Side-chain chemistry at a nanobody interface with a soybean protein

How does a binder cover exposed aromatic rings when positive charges stand beside them? Rings favor close nonpolar packing, while charged groups need water or a polar partner. This is the problem posed by a largely helical site on a reverse transcriptase zinc-binding domain-containing protein from Glycine subgenus Soja.

Target sequence: MEGAAAVTQEDCFAKLWSIKVPSKIAIFAWRLIRDRLPTRHKLQRRQVQVADTSCPLCRVEEENAGHLFFHCSKIQPLWWEAMSWINLKGAAPLTPKMNFNQHMGLQVDGVRSNRWQCWWLALTWSIWKTRNSIVFSNASFDANKVFEDAIFILWTWLRNYEKGFTEHFNYWSSNIRQSFCTTRGLL

Starting nanobody: EVQLVESGGGLVQPGGSLRLSCAASGYAVSDRFNGWYRQAPGKGREFVAAIGDDGYIRYADSVKGRFTISRDNSKNTVYLQMNSLRAEDTAVYYCAAIDDDYDFTEYWGQGTQVTVSS

Structure prediction before any mutation:
Amino acid sequence: MEGAAAVTQEDCFAKLWSIKVPSKIAIFAWRLIRDRLPTRHKLQRRQVQVADTSCPLCRVEEENAGHLFFHCSKIQPLWWEAMSWINLKGAAPLTPKMNFNQHMGLQVDGVRSNRWQCWWLALTWSIWKTRNSIVFSNASFDANKVFEDAIFILWTWLRNYEKGFTEHFNYWSSNIRQSFCTTRGLL
Amino acid sequence: EVQLVESGGGLVQPGGSLRLSCAASGYAVSDRFNGWYRQAPGKGREFVAAIGDDGYIRYADSVKGRFTISRDNSKNTVYLQMNSLRAEDTAVYYCAAIDDDYDFTEYWGQGTQVTVSS
Repeated sequence: MEGAAAVTQEDCFAKLWSIKVPSKIAIFAWRLIRDRLPTRHKLQRRQVQVADTSCPLCRVEEENAGHLFFHCSKIQPLWWEAMSWINLKGAAPLTPKMNFNQHMGLQVDGVRSNRWQCWWLALTWSIWKTRNSIVFSNASFDANKVFEDAIFILWTWLRNYEKGFTEHFNYWSSNIRQSFCTTRGLL
Repeated sequence: EVQLVESGGGLVQPGGSLRLSCAASGYAVSDRFNGWYRQAPGKGREFVAAIGDDGYIRYADSVKGRFTISRDNSKNTVYLQMNSLRAEDTAVYYCAAIDDDYDFTEYWGQGTQVTVSS
């Protein structure tokens, strides 16, 4: 994936605000791509007392946003699965901003790019919610739940904001791979 | 206990100006996303303008060039300067803050009515 470094901060935020999702999701993503989320590494750098800076998911590496959302061994399989839906391959960029720019700038024939853009937001949001439930509510990491919650919240956004989207969740989610592709016949 | 109190609404003629104020308490306006939204009768709430903790500013296309968001950290207040007002700007205007620590909880004021009519 190339081209992420060419997008200016203003273009990046303009793209983000064009995506049809709830405002809180856009604001979350804005904080993510600016590296302003309160991860354990970030809090330690701000001299906030943090007893343990390790990633609460894998408990091996330091928690920063690039690790938590994209490089953590507990998280990477989720991205590999989703990228297989659109036959996308490649290493994840180091930073959240570069990752955002790569995925938002994808030009892949036969892919519903608006839905893929919303998916990036749904999955990152689901990861953040799971991370917070582990840190603050003693929840256990459950990769299937992270993924299923992301699929469900994506479905709610499509139902609310995409004109003509009327599919029931169970049918839509059982065919999730095909939801991101434009190869369906329109007659 | 975040609280937001809007003021400055009223009746104004087309082409006129108003300045809305949002007095905030329970947080520093410099530390959070603050935004203005509006809701016309029978319609959904829509985004108008926002200012982030880093000073980044965003406007809805329908208000660009006419509206200006700003803040005064010493008064802990967010402003919306509205110029060249049109009938379609008639709405209840809401101030919002997003708690961006972890949950992105939305806090809303009670709203202030803006009416643009001749």

Every structure and outcome here is a computed expectation, and none is a laboratory measurement. Numbering runs sequentially along each chain, without an antibody scheme.

The target offers aromatics such as Phe13, Trp17 and Trp30 alongside basic Lys24, Arg31 and Arg34. The nanobody meets them mainly with its CDR2 and CDR3 loops. Each step makes one or more replacements in the parent sequence, the best design so far, and is judged against it.

Step 1. The predicted effect of D100S+Y102R on binding is strongly unfavorable. In the parent's CDR3, Asp100 forms a salt bridge with target Arg31, while Tyr102 lies against target Pro38, Trp128, Asn132 and Phe136. The variant has no reliable pose. It gives up a ring and adds positive charge near a basic surface, but neither replacement can be blamed alone.

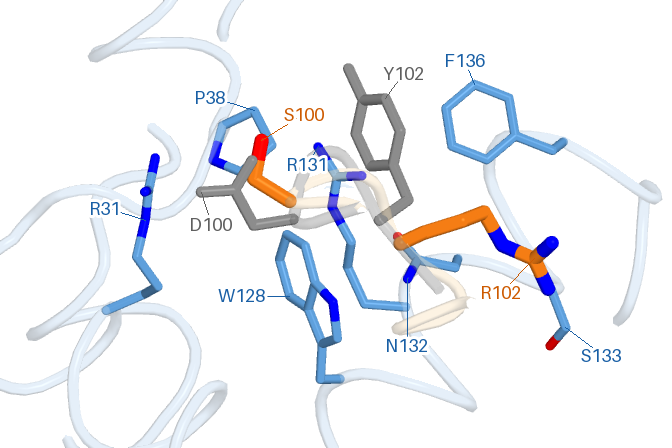
D100S+Y102R laid onto the parent pose near target Arg31, Trp128 and Phe136, with old side chains gray, new ones orange and target residues blue. Each close-up shows one of several predicted models, with close polar atoms joined by dashes; the text counts only contacts that most of the models share.

Step 2. D103I probably gives a much worse binder, by prediction. Asp103 in CDR3 only grazes target Trp125, so its contacts do not explain why the variant cannot be placed with confidence. The aspartate may help shape the loop, and it stays.

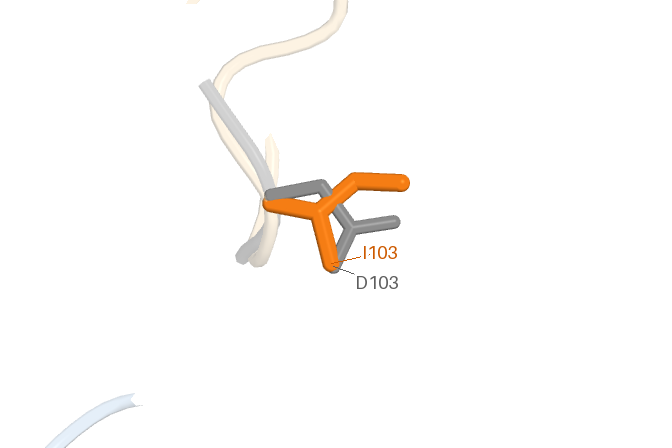
D103I, with no target residue close enough to be drawn.

Step 3. The F104S variant is predicted to bind far worse. Phe104 in CDR3 nestles among target Ile27, Phe28, Arg31, Leu37 and Trp125. No dependable pose emerges with serine, which is presumably too small and polar for this mostly hydrophobic patch.

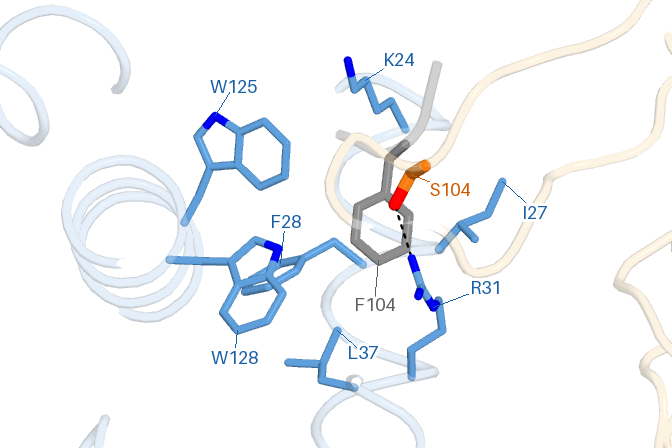
F104S among target Ile27, Phe28, Leu37 and Trp125.

Step 4. The computed effect of I98L on binding is unfavorable. Ile98 in CDR3 rests on target Ile27; leucine keeps that contact and also reaches target Lys24. Extra contact thus brings no benefit, perhaps because moving the side-chain branch alters the fit.

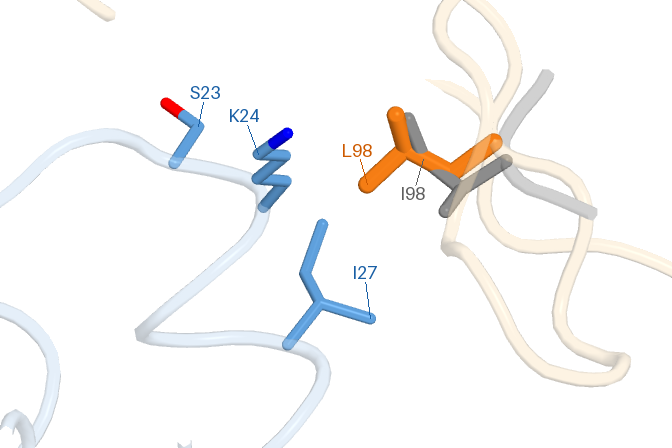
I98L beside target Ser23, Lys24 and Ile27.

Step 5. I98G is expected to give a much worse binder. Glycine has no side chain to lay against target Ile27, and the pose becomes uncertain. Lost packing and a more flexible CDR3 are both plausible causes.

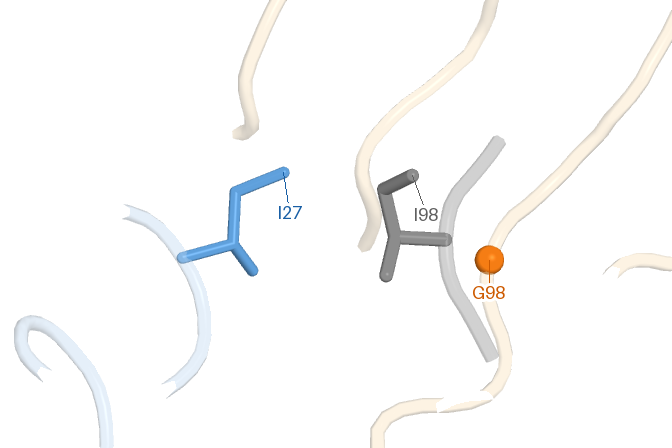
I98G beside target Ile27.

Step 6. The F104Y variant binds far worse in the prediction. Tyrosine adds only a hydroxyl to the ring that sits among target Ile27, Phe28, Leu37 and Trp125, yet no convincing pose remains. Together with serine's result, this suggests a snug site that tolerates polar groups poorly.

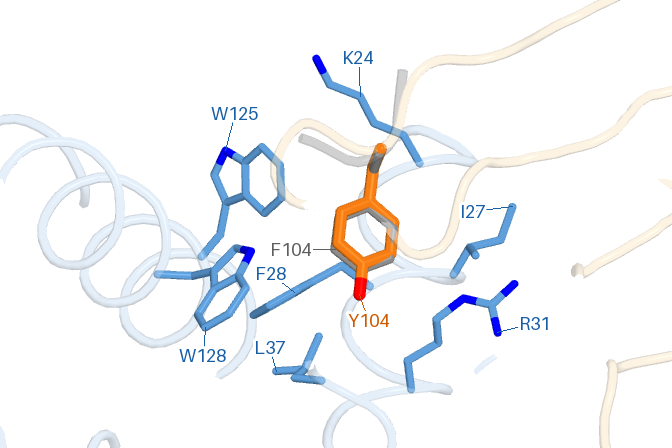
F104Y among target Ile27, Phe28, Leu37 and Trp125.

Step 7. For R58K+E106D, the modelled effect on binding is unfavorable. Arg58 in CDR2 lies on target Trp17, and Glu106 in CDR3 on target Lys24. Both replacements preserve charge but shorten the side chain, and the variant's placement is unreliable. Reach may matter at either position.

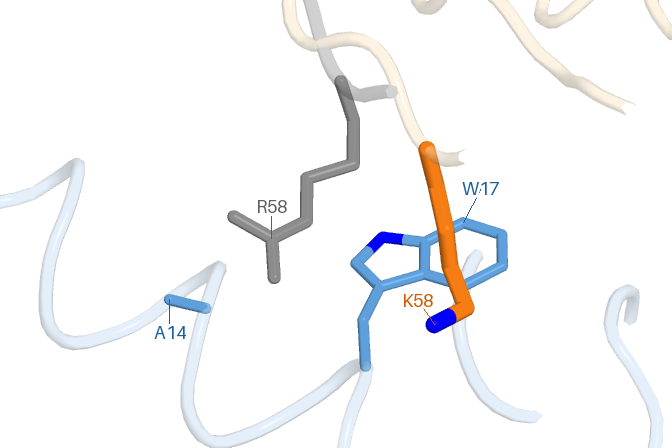
R58K near target Ala14 and Trp17.

Step 8. F33G yields what is predicted to be a much worse binder. Phe33 in CDR1 spans target Trp17, Ile27 and Trp30. Without the ring there is no trustworthy pose, probably because this hydrophobic cluster is left uncovered.

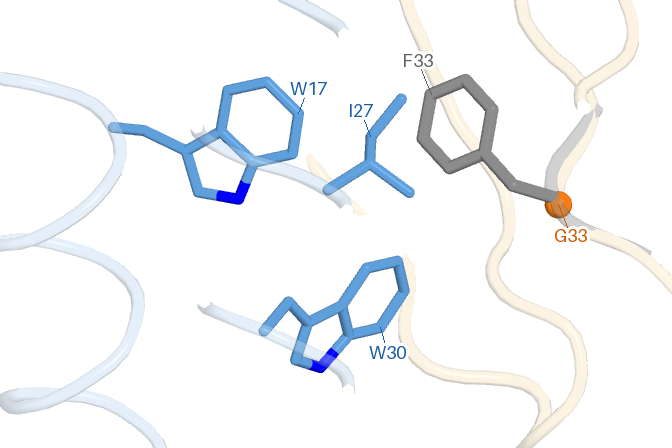
F33G laid onto the parent pose near target Trp17, Ile27 and Trp30.

Step 9. The Y102H variant is expected to bind worse. Histidine retains the backbone hydrogen bonds with target Trp128 and Asn132 and still touches Asn132 and Phe136, but loses tyrosine's packing on Pro38 and Trp128. The larger ring appears to contribute something those bonds cannot replace.

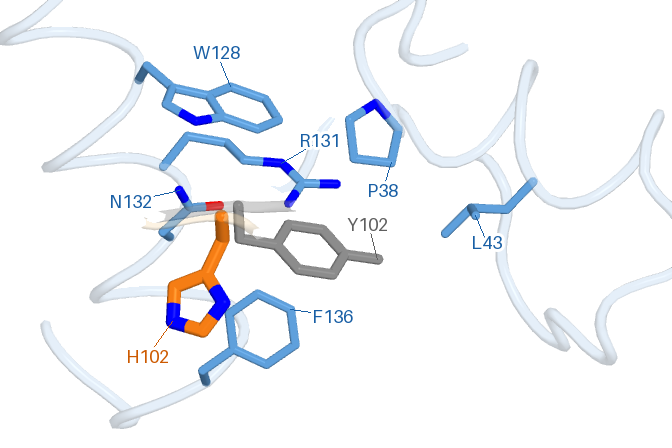
Y102H near target Pro38, Trp128, Asn132 and Phe136.

Step 10. The predicted effect of D53Y on binding is unfavorable. This CDR2 position trades a salt bridge with target Arg31 for packing and a hydrogen bond with target Arg36. Binder Glu106 also gains a hydrogen bond to the target's Lys24 backbone, but the charge pair seems worth more. The starting design is still the parent sequence.

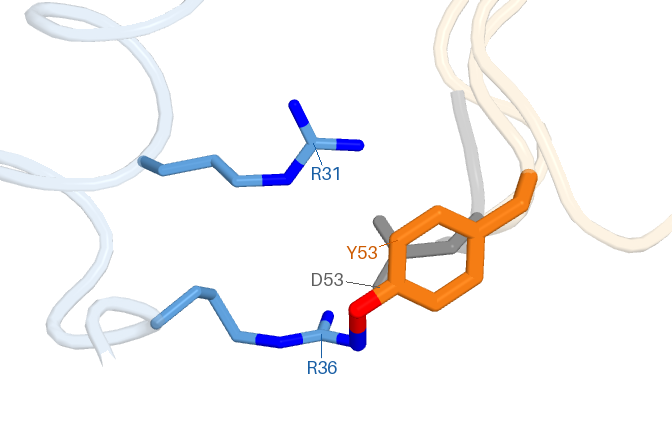
D53Y near target Arg31 and Arg36.

Step 11. D54L probably gives a better binder, according to the prediction. Leucine in CDR2 packs against target Arg34, where aspartate formed a salt bridge. Neighboring Asp53 takes over that bridge and hydrogen-bonds to target Trp30. Binder Ala50 meets target Trp17, while framework Tyr37 stops packing on target Ser23. The gain may come from adding nonpolar contact while Arg34 stays paired. D54L enters the parent sequence.

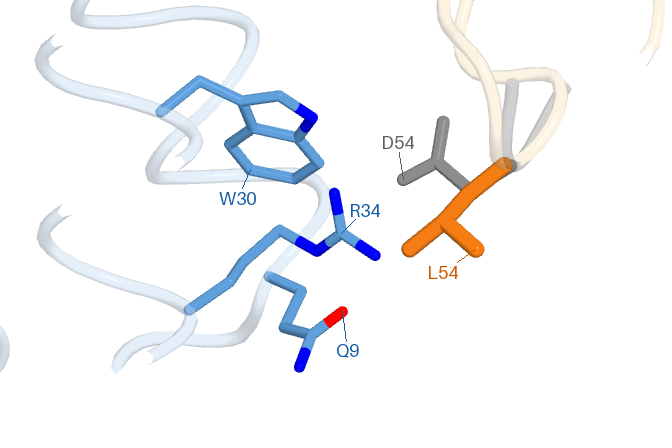
D54L near target Gln9, Trp30 and Arg34, with the old binder laid onto the new pose.

Step 12. The I98T variant is modelled as binding far worse. In this parent, Ile98 touches both Lys24 and Ile27 of the target. Threonine keeps the branched shape but offers less nonpolar surface, which may be too little in this arrangement, and the pose is left in doubt.

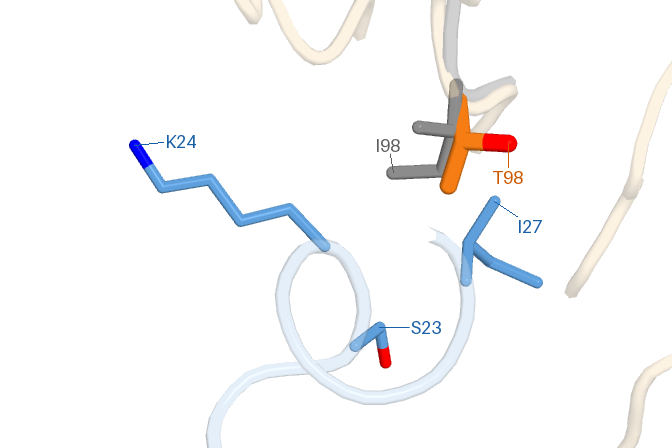
I98T laid onto the parent pose near target Ser23, Lys24 and Ile27.

Step 13. The computed effect of Y56N on binding is strongly unfavorable. Tyr56 in CDR2 covers target Gln9, Glu10, Phe13 and Trp30, whereas asparagine reaches only Phe13. Binder Tyr102 also loses its packing on target Trp128. A new salt bridge from binder Asp101 to target Arg31 apparently cannot make up for the missing ring.

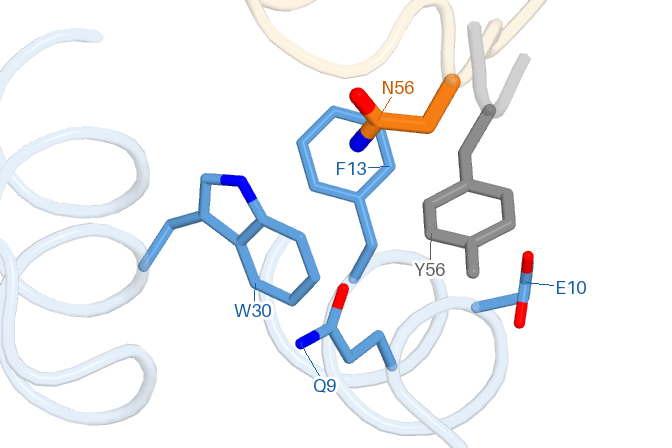
Y56N near target Gln9, Glu10, Phe13 and Trp30.

Step 14. L54D+D100L is predicted to give a better binder. Asp54 recovers its salt bridge with target Arg34. Where Asp100 now scarcely reaches target Arg31, Leu100 packs on Trp30 and Arg31 and makes a backbone hydrogen bond with the latter. Binder Phe33 regains target Trp30, and Tyr56 engages target Trp17 as Phe47 and Ala50 leave it.

Both replacements are kept. The new parent sequence differs from the start only by D100L, so leucine is an improvement in that background, plausibly by covering the tryptophan ring and the arginine's nonpolar stem.

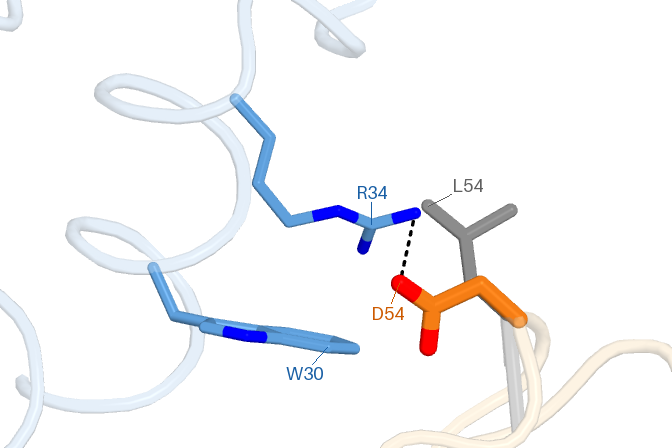
L54D near target Trp30 and Arg34, with the old binder laid onto the new pose.

Step 15. The Y56L variant is expected to bind far worse. Tyr56 now packs on target Phe13, Trp17 and Trp30 and hydrogen-bonds to Trp17. Leucine yields no credible pose, suggesting that hydrophobicity alone cannot stand in for a flat ring with a hydroxyl.

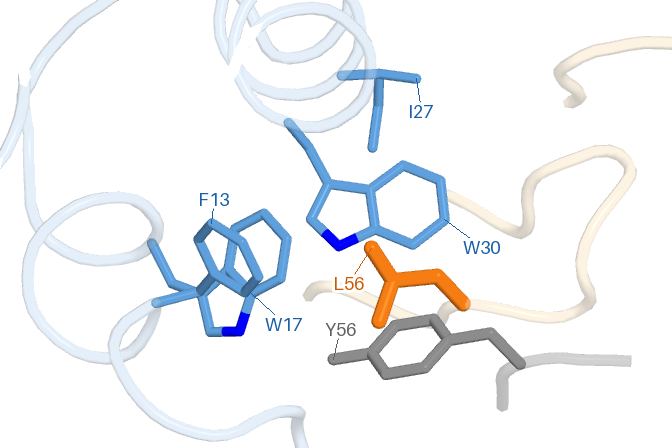
Y56L among target Phe13, Trp17, Ile27 and Trp30.

Step 16. The modelled effect of I98T on binding is favorable. Threonine keeps isoleucine's contact with target Ile27. Binder Asp101 gains a salt bridge with target Arg31, and Glu106 hydrogen-bonds to target Ser23 in place of Tyr37, giving up its bond to the target's Lys24 backbone.

The same replacement fared badly in step 12, when the parent carried Leu54 and Asp100. With Asp54 and Leu100, a smaller branched residue may let CDR3 settle differently. Thr98 joins the parent sequence.

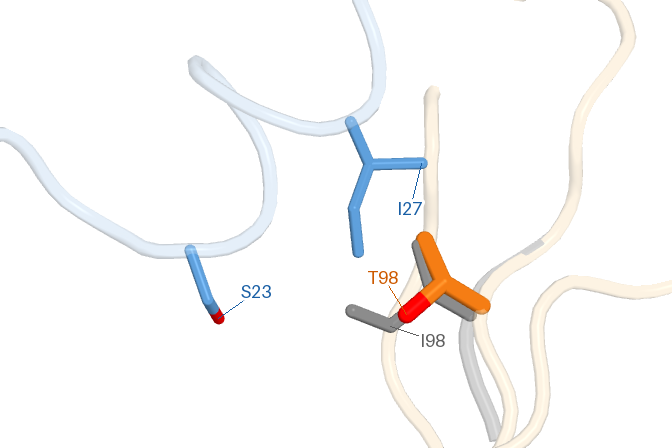
I98T beside target Ser23 and Ile27.

Step 17. Y56I probably gives a much worse binder, as computed. Isoleucine loses tyrosine's hold on target Phe13, Trp17 and Trp30 and merely brushes Arg34. Binder Leu100 also leaves target Trp30, and Asp101 loses its salt bridge. Although binder Phe47 and Arg58 pick up aromatic contacts, the tyrosine appears to support the wider interface.

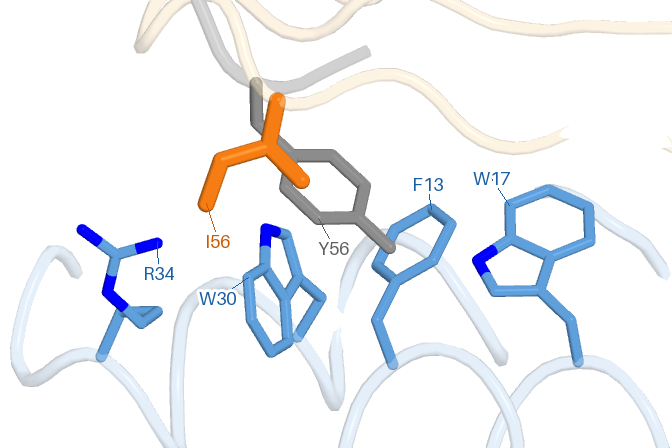
Y56I near target Phe13, Trp17, Trp30 and Arg34.

Step 18. The G52M+R58M variant is predicted to bind worse. In CDR2, Met52 packs on target Trp30, which glycine hardly touched, and position 58 shifts from target Trp17 to Phe13. Meanwhile binder Phe33 loses Trp30 and Tyr56 loses Trp17. The methionines may displace better-placed rings, though their separate effects are unknown. Neither is kept.

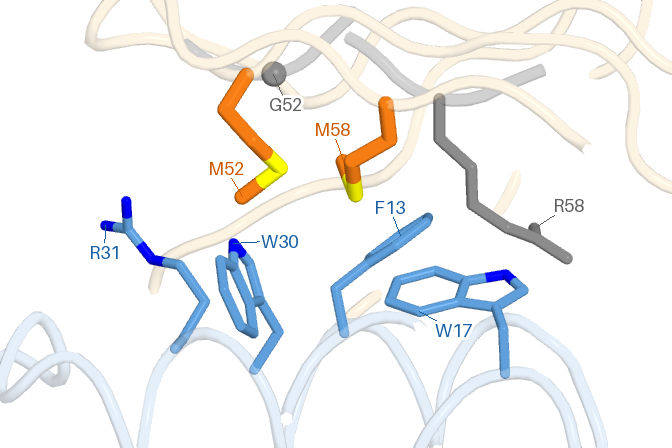
G52M+R58M near target Phe13, Trp17, Trp30 and Arg31.

The best design comes from step 16 and carries I98T+D100L. Its modelled interface is confident, and it is predicted to bind far better than the start.

Final nanobody: EVQLVESGGGLVQPGGSLRLSCAASGYAVSDRFNGWYRQAPGKGREFVAAIGDDGYIRYADSVKGRFTISRDNSKNTVYLQMNSLRAEDTAVYYCAATDLDYDFTEYWGQGTQVTVSS

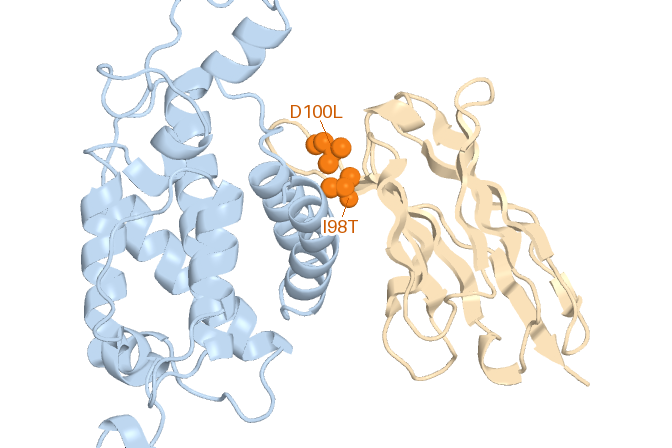
The whole final complex, with the target pale blue, the binder pale orange and side chains that differ from the start as orange spheres.

For this target, the predictions favor an aromatic core. Binder Phe33 and Tyr56 cover the surface around target Trp17 and Trp30, Phe104 fills the patch by target Phe28 and Trp125, and Tyr102 lies against target Pro38, Trp128 and Phe136. Beside this core they favor leucine at position 100 and acidic Asp53, Asp54 and Asp101 facing target Arg31 and Arg34. Position 98 suits a side chain branched next to the backbone, with threonine preferred only in the Asp54 and Leu100 background.

The predictions argue against removing or shrinking those rings, adding a hydroxyl at 104, or putting bulky residues in place of Asp53 or Asp103. Gly52, Arg58 and Glu106 are best retained, though they were changed only in pairs. New contacts are a poor guide by themselves, so weigh each against the aromatic packing and charge pairing it disturbs.